# Side-chain swaps in a minibinder against HPr

The target is the phosphocarrier protein HPr from Bacillota, which relays phosphoryl groups during bacterial sugar uptake. The site is a largely nonpolar helical surface bordered by polar and charged residues.

Target sequence: MVEEKVIIVNDEGLHARPAARYLQEAIKYQCDITLIKDNVEYDGKSILSILSMGAFKGSEITIRCNGDDEKAALENLKDFIENELH

Starting binder, 94 residues: DKRLVKRLVRLLKKARRKLNKVDSHDDARDIWIVYAKKFKKIVDDADIKSKNTAKVLRQQARDLANLPGFARTANDHREIVDIFILILVVLINN

Co-folded model of the target and the binder:
Amino acid sequence: MVEEKVIIVNDEGLHARPAARYLQEAIKYQCDITLIKDNVEYDGKSILSILSMGAFKGSEITIRCNGDDEKAALENLKDFIENELH
Amino acid sequence: DKRLVKRLVRLLKKARRKLNKVDSHDDARDIWIVYAKKFKKIVDDADIKSKNTAKVLRQQARDLANLPGFARTANDHREIVDIFILILVVLINN
Repeated sequence: MVEEKVIIVNDEGLHARPAARYLQEAIKYQCDITLIKDNVEYDGKSILSILSMGAFKGSEITIRCNGDDEKAALENLKDFIENELH
Repeated sequence: DKRLVKRLVRLLKKARRKLNKVDSHDDARDIWIVYAKKFKKIVDDADIKSKNTAKVLRQQARDLANLPGFARTANDHREIVDIFILILVVLINN
């Protein structure tokens, strides 16, 4: 199990089209992905869970990955959210 | 697995077209209940070769079933269905 913090930088946050783009990346990995905001855990491969999280620009979230490809998933998803989520 | 995912995309596109014809949450919910059941049955009956594809499709089936409890408007249903379709298209290309 690995985890890291990330700050949402895009203007729309994890909503609508950015949420879809995040999910397209997340489902490539076999590991379990959990997003954590304000000590609440959200399934990182569920669109309804992600939309429920209410992550907007400036939100701090933790990405937790657990499984065979957990390190690759964490590295890519952190980079994606910080640099490519637009 | 590609043929299965393409079948599920066609199913969701059909649902999407029906959602264009309704203006209320209740009417959108009634459409979704039918299509969520169809989606789940197709996934349950299929021999899905890829473990990751099976995991993704089963998660999609759960989210589809819960959509009416989350969506507040008919437009919410339409927008979320479009996201479901986009997610499935990625599986076709993998």

On HPr, the site includes A16, A20, L23, Q24 and I27 in one helical stretch and I47, L48, L51 and S52 in another, with Q30, D32, K45 and S46 in the adjoining loops and strand. The binder faces them with helices 3 and 4. All structures and binding outcomes here are computed predictions rather than measurements. Each step applies one or more swaps to the best design so far, called the reference, and is judged against it.

Step 1. F70I replaces a phenylalanine in binder helix 3 that rests against HPr L48, L51 and S52. If this swap is applied, binding is predicted to go down. The variant cannot be placed reliably on the target, so its contacts are unknown. The shorter, branched isoleucine may fail to cover the surface that the ring spans. The starting design remains the reference.

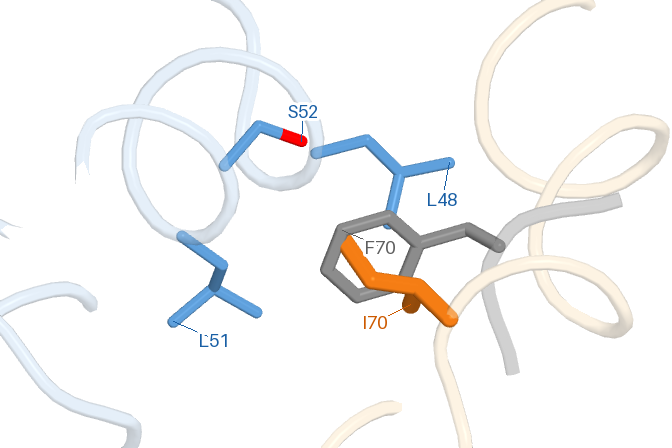
F70I is shown near HPr L48, L51 and S52, with the old side chain gray, the new one orange and target residues blue. These views use one predicted model apiece and draw its polar contacts as dashes; the text counts only contacts that most of the models share.

Step 2. N52M/Q59E/L67M alters three positions in helix 3. Binder N52 hydrogen-bonds to the backbone of HPr I27 and touches HPr Q30, binder Q59 lies against HPr S46, and binder L67 grazes HPr L48. The predicted call is far worse, and the swaps are dropped. No dependable binding arrangement emerges. Methionine cannot replace the asparagine's hydrogen bond, which may contribute, but the three effects cannot be separated.

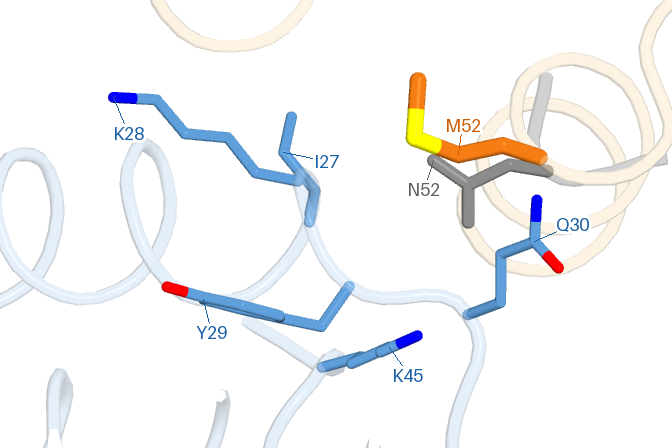
N52M is shown near HPr I27, K28 and Q30, with the variant laid onto the earlier design's pose.

Step 3. W32V shrinks a tryptophan in binder helix 2 that has no lasting contact with HPr. Against the target, the swap makes for a far better binder in the prediction, and this variant becomes the reference. The valine makes no lasting contact either, so the contacts do not explain the gain. One possibility is that the smaller side chain lets the binder's own helices fit together better.

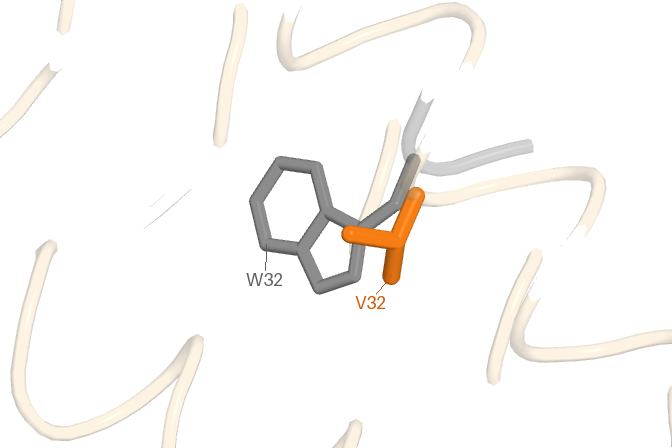
W32V is shown with no target residue close enough to be drawn.

Step 4. D63E/F70N/L86P involves both contact helices. Binder D63 hydrogen-bonds to HPr S46 and the I47 backbone while touching S46, I47 and L48. Binder F70 covers HPr L48, L51 and S52, and the backbone of binder L86 hydrogen-bonds to HPr Q24. With the binder modified in this way, its predicted affinity falls steeply, and the reference stands. Binder E63 keeps the hydrogen bonds and adds one to the HPr L48 backbone, but N70 and P86 only brush HPr L48 and Q24, respectively. Binder Q59 also loses HPr S46, and binder I80 loses HPr L51. Removal of the ring and a proline within a helix are both plausible causes.

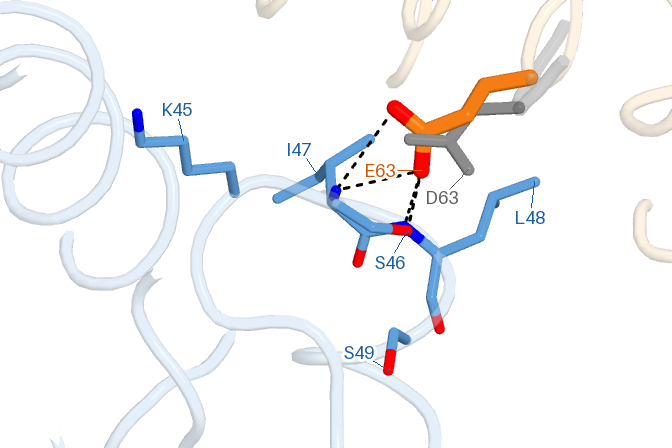
D63E is shown beside HPr S46, I47 and L48.

Step 5. F70N alone exchanges the binder's ring over HPr L48, L51 and S52 for a small amide. If it is applied, binding is expected to go down sharply, so it is not kept. The asparagine retains only the contact with HPr L48. This swap is enough for a large loss without its companions from step 4, probably because a short polar side chain covers the target's leucines poorly.

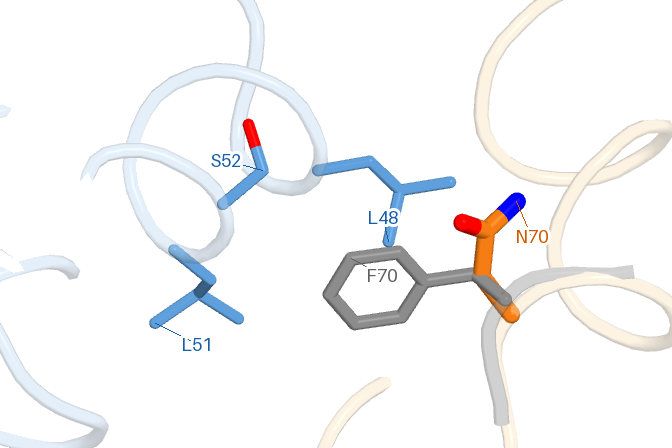
F70N is shown with HPr L48, L51 and S52.

Step 6. N66V replaces an asparagine in binder helix 3 that only just reaches HPr L48. The computed call is worse, and the reference is unchanged. The valine sits more firmly on HPr L48, and binder I87 gains HPr Q24, but binder D63 no longer packs against HPr I47 and binder I83 loses HPr A16. The closer local contact may come at the expense of fit elsewhere.

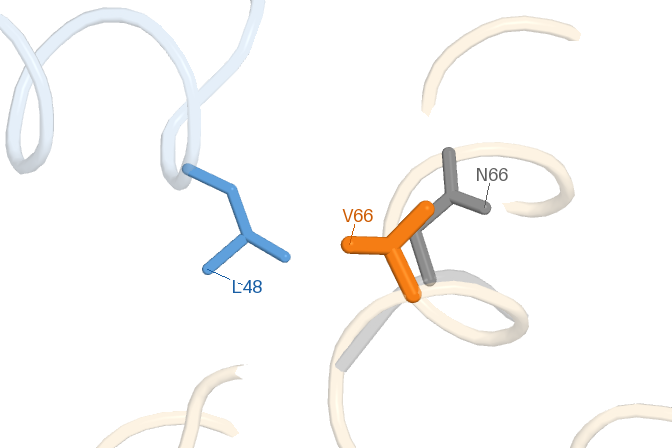
N66V is shown next to HPr L48.

Step 7. F70T puts threonine in place of the binder phenylalanine that lies across HPr L48, L51 and S52. Against the target, this is predicted to make a far worse binder, and F70 stays. The threonine hardly reaches HPr L48, and a new contact between binder I87 and HPr Q24 does not compensate. Together with the isoleucine and asparagine variants, this suggests that the position needs a large nonpolar surface.

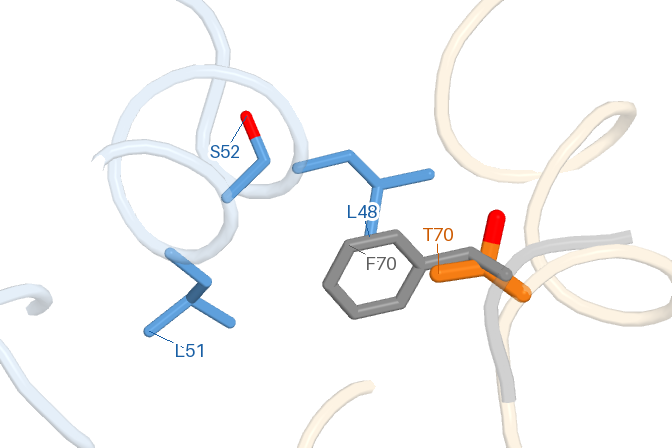
F70T is shown facing HPr L48, L51 and S52.

Step 8. Q59L/I80W/L91A changes binder Q59, which touches HPr S46, binder I80, which rests on HPr L48 and L51, and binder L91, which skims HPr I27. Through these swaps, the modelled affinity falls a long way, and none is carried forward. Binder L59 meets HPr K45 as well as S46, but W80 keeps only HPr L51 and A91 has no persistent partner. The tryptophan may be too bulky and the alanine too short, though neither is tested alone.

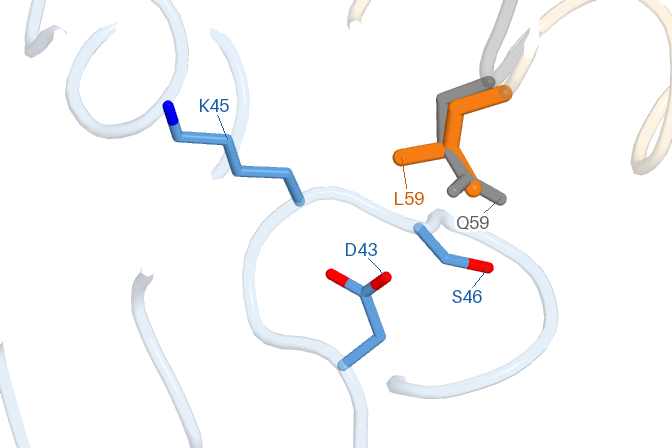
Q59L is shown with HPr D43, K45 and S46.

Step 9. L67Y enlarges a leucine in binder helix 3 that makes glancing contact with HPr L48. If the swap is applied, predicted binding goes down markedly, and the leucine is retained. The variant has no reliable placement on HPr, leaving no contacts to interpret. A larger ring with a polar hydroxyl may crowd the binder's own packing or the interface beside it.

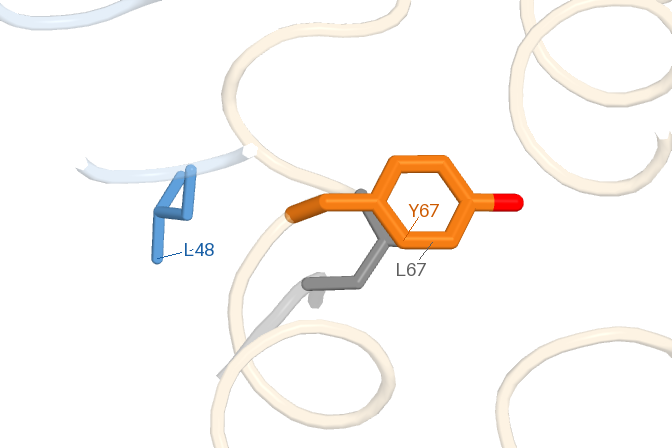
L67Y is shown near HPr L48.

Step 10. V90T exchanges a methyl group for a hydroxyl on a binder helix 4 residue that lies against HPr Q24. The predicted call is better, and the variant becomes the reference. The threonine hydrogen-bonds to HPr Q24 and touches both Q24 and I27, while binder L86 and I87 also settle against that glutamine. Threonine probably suits this spot because it keeps the shape of valine while giving the target's amide a polar partner.

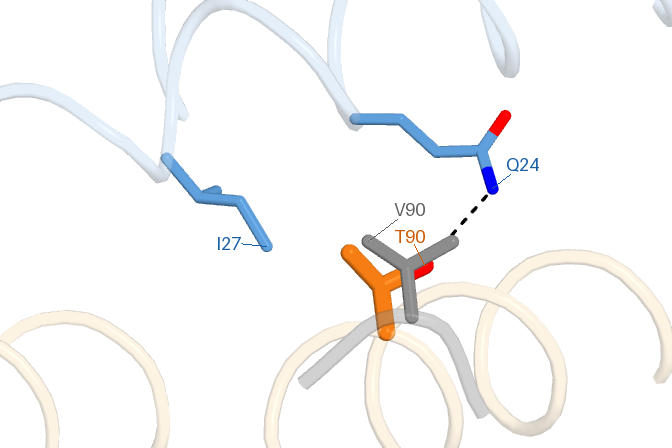
V90T is shown with HPr Q24 and I27.

Step 11. I83W replaces an isoleucine in binder helix 4 that sits among HPr A16, A20 and I47. Against the target, the swap makes for a worse binder as modelled, and it is set aside. The tryptophan keeps the alanine contacts but loses HPr I47, and binder I80 loses HPr L51. The broad indole seems to fit this space less well than a compact aliphatic group.

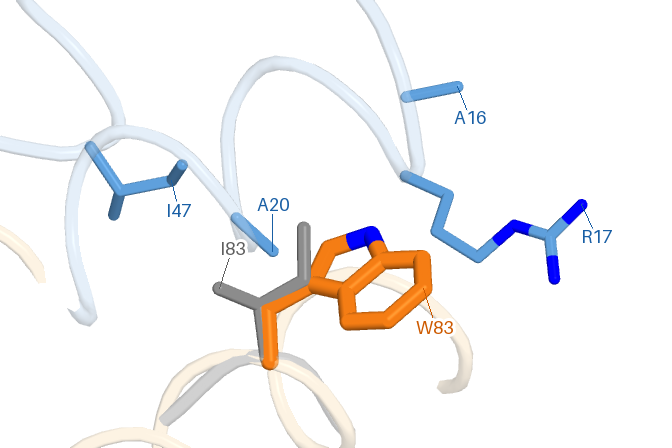
I83W is shown among HPr A16, R17, A20 and I47.

Step 12. V5L/F84N/I87L combines a swap in helix 1 with two in helix 4. Binder V5 has no lasting target contact, F84 leans on HPr I47, and I87 meets HPr L23 and Q24. With the binder so modified, its predicted affinity rises, and all three swaps enter the reference. Binder L87 keeps the isoleucine's partners and adds HPr I27, whereas N84 only grazes HPr I47 and L5 remains out of contact. The leucine's added nonpolar contact is a plausible source of the gain, but no variant isolates it.

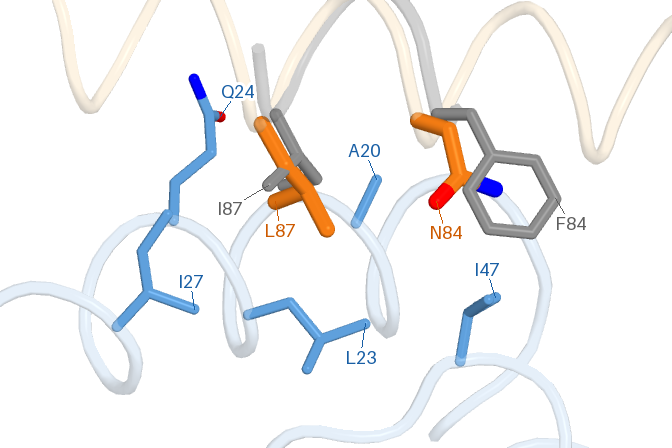
I87L and F84N are shown with HPr A20, L23, Q24, I27 and I47.

Step 13. I80A trims a binder isoleucine that now rests on HPr I47 and L48. If it is applied, binding is predicted to go down, so I80 is kept. The alanine scarcely reaches HPr I47. Binder F70 gains HPr S52, and binder N84 and L87 close on HPr I47, but these adjustments apparently do not make up for the lost nonpolar bulk.

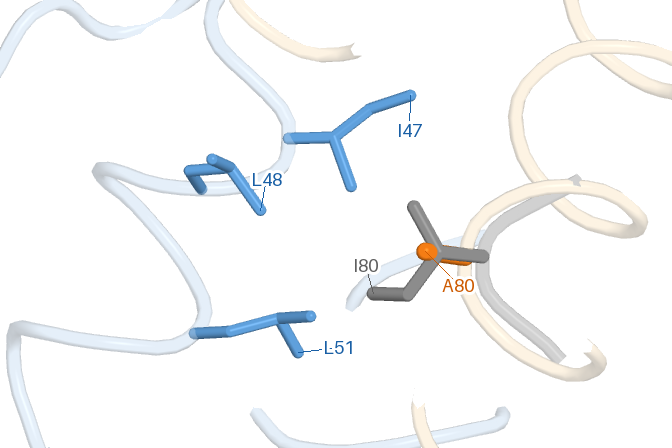
I80A is shown beside HPr I47, L48 and L51.

Step 14. V56I adds a carbon to a valine in binder helix 3 that touches HPr I27. The computed call is no real difference, and the reference keeps valine. The isoleucine meets the same target residue and gains no other, suggesting that either branched side chain covers it adequately.

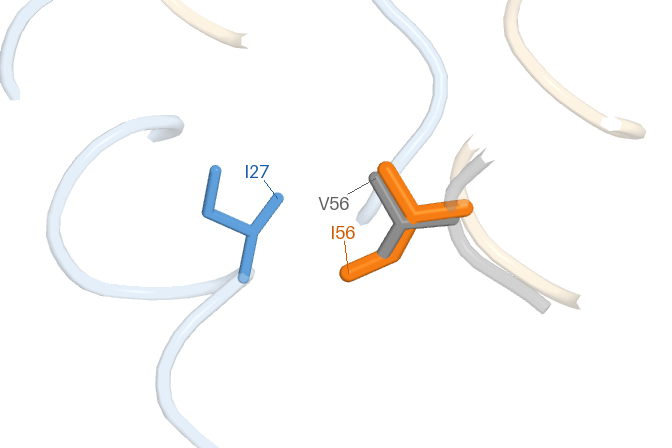
V56I is shown next to HPr I27.

Step 15. L87W replaces the binder leucine that lies against HPr L23, Q24 and I27. Against the target, the swap is expected to make a far worse binder, and it is dropped. The tryptophan keeps HPr L23 and I27 but trades Q24 for S46. Binder Q59 gains a hydrogen bond to HPr S46, while binder T90 loses its packing against HPr Q24. The large ring probably disturbs the fit of helix 4 around that glutamine.

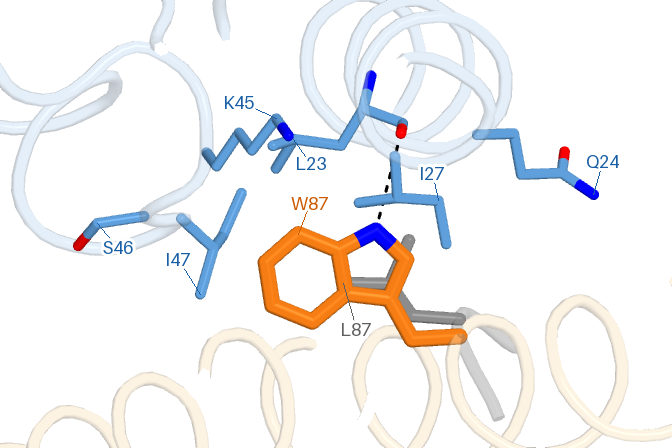
L87W is shown with HPr L23, Q24, I27 and S46.

Step 16. K55R/L86F/L87S alters one charged and two nonpolar positions. Binder K55 forms a salt bridge with HPr D32, hydrogen-bonds to the HPr Q30 backbone and lies near the like charge of HPr K45. Binder L86 touches HPr Q24, and binder L87 touches HPr L23, Q24 and I27. Through these swaps, the computed affinity falls, and the reference stands. Binder R55 keeps both charged neighbours but loses the backbone bond, F86 stays on HPr Q24, and S87 exchanges the leucine's packing for a hydrogen bond to HPr Q24. Binder T90 and N94 gain HPr K28, while packing is lost between binder T90 and HPr Q24 and between binder D63 and HPr I47. Reduced nonpolar cover at position 87 may matter, although the swaps are not separated.

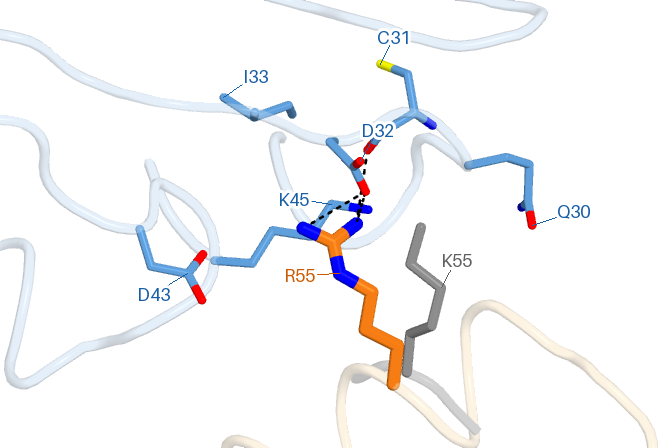
K55R is shown near HPr Q30, D32 and K45.

Step 17. I83R puts a charged residue where the binder's isoleucine meets HPr A20 and I47. If it is applied, predicted binding goes down steeply, and I83 remains. The arginine touches only HPr A20. Like tryptophan, it gives up HPr I47, and placing a charge against a nonpolar surface, with HPr R17 nearby, probably adds to the cost.

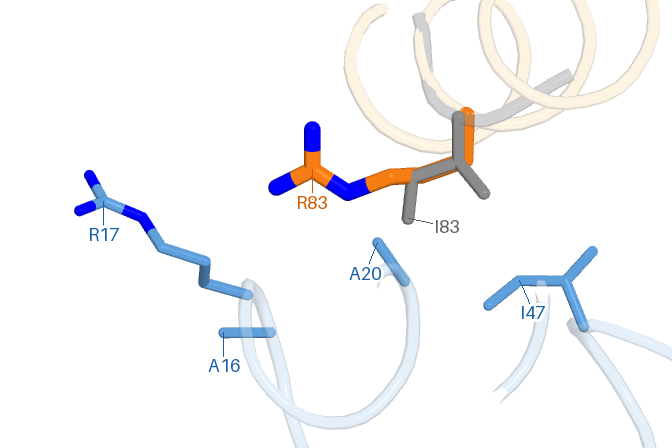
I83R is shown with HPr A16, R17, A20 and I47.

Step 18. V56M/D63Q/F70A runs along helix 3. Binder V56 touches HPr I27, binder D63 hydrogen-bonds to HPr S46 and the I47 backbone, and binder F70 covers HPr L48 and L51. The predicted call is far worse, and the swaps are not kept. No trustworthy arrangement of the complex results. The loss agrees with the other replacements of F70, but the longer side chain at position 56 and the removal of the charge at position 63 may also contribute.

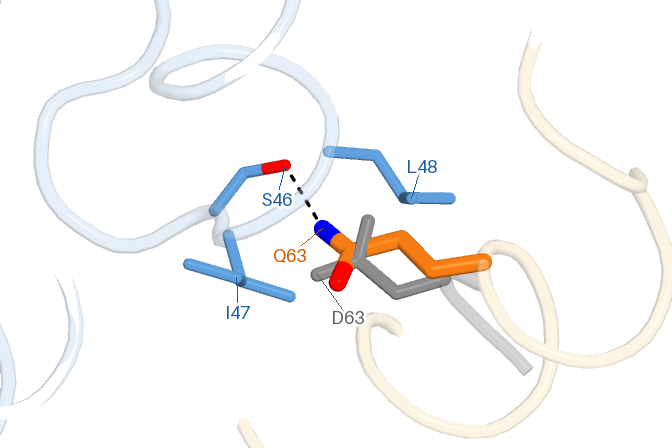
D63Q is shown beside HPr S46, I47 and L48.

The best design overall is the reference from step 12, which carries V5L/W32V/F84N/I87L/V90T. It is predicted to bind far better than the start, and its interface is modelled with confidence.

Final binder: DKRLLKRLVRLLKKARRKLNKVDSHDDARDIVIVYAKKFKKIVDDADIKSKNTAKVLRQQARDLANLPGFARTANDHREIVDINILLLVTLINN

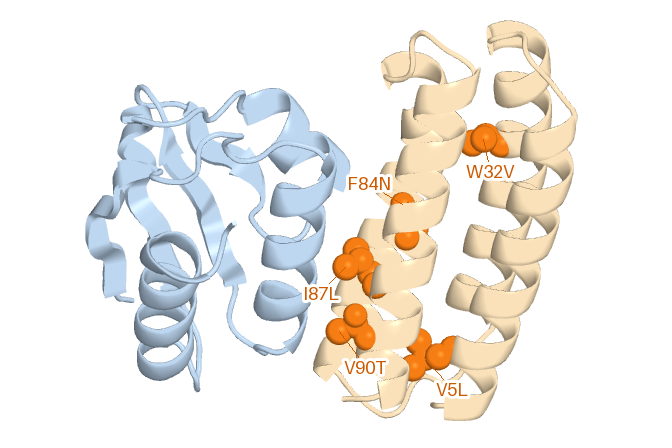
The whole final complex is shown with HPr pale blue, the binder pale orange and the side chains that differ from the start as orange spheres.

The predictions favor a binder that covers HPr's nonpolar surface with side chains of closely matched size. Binder position 70 does best with phenylalanine over HPr L48 and L51, since isoleucine, asparagine and threonine each lower predicted binding. Helix 4 does best with medium aliphatic residues: I80 on HPr I47 and L48, I83 on HPr A20 and I47, and L87 on HPr L23, Q24 and I27. Valine and isoleucine serve about equally at binder position 56, which joins L91 against HPr I27.

Polar groups are favored where HPr offers a partner, most clearly binder T90 at HPr Q24. The best design also keeps binder D63 at HPr S46 and the I47 backbone, binder K55 at HPr D32 and the Q30 backbone, and binder N52 at the HPr I27 backbone, though none of these is varied alone. Away from the interface, valine is strongly preferred to tryptophan at binder position 32. The predictions argue against shrinking binder position 70 or 80, placing tryptophan at 83 or 87, and introducing arginine at 83, tyrosine at 67 or valine at 66.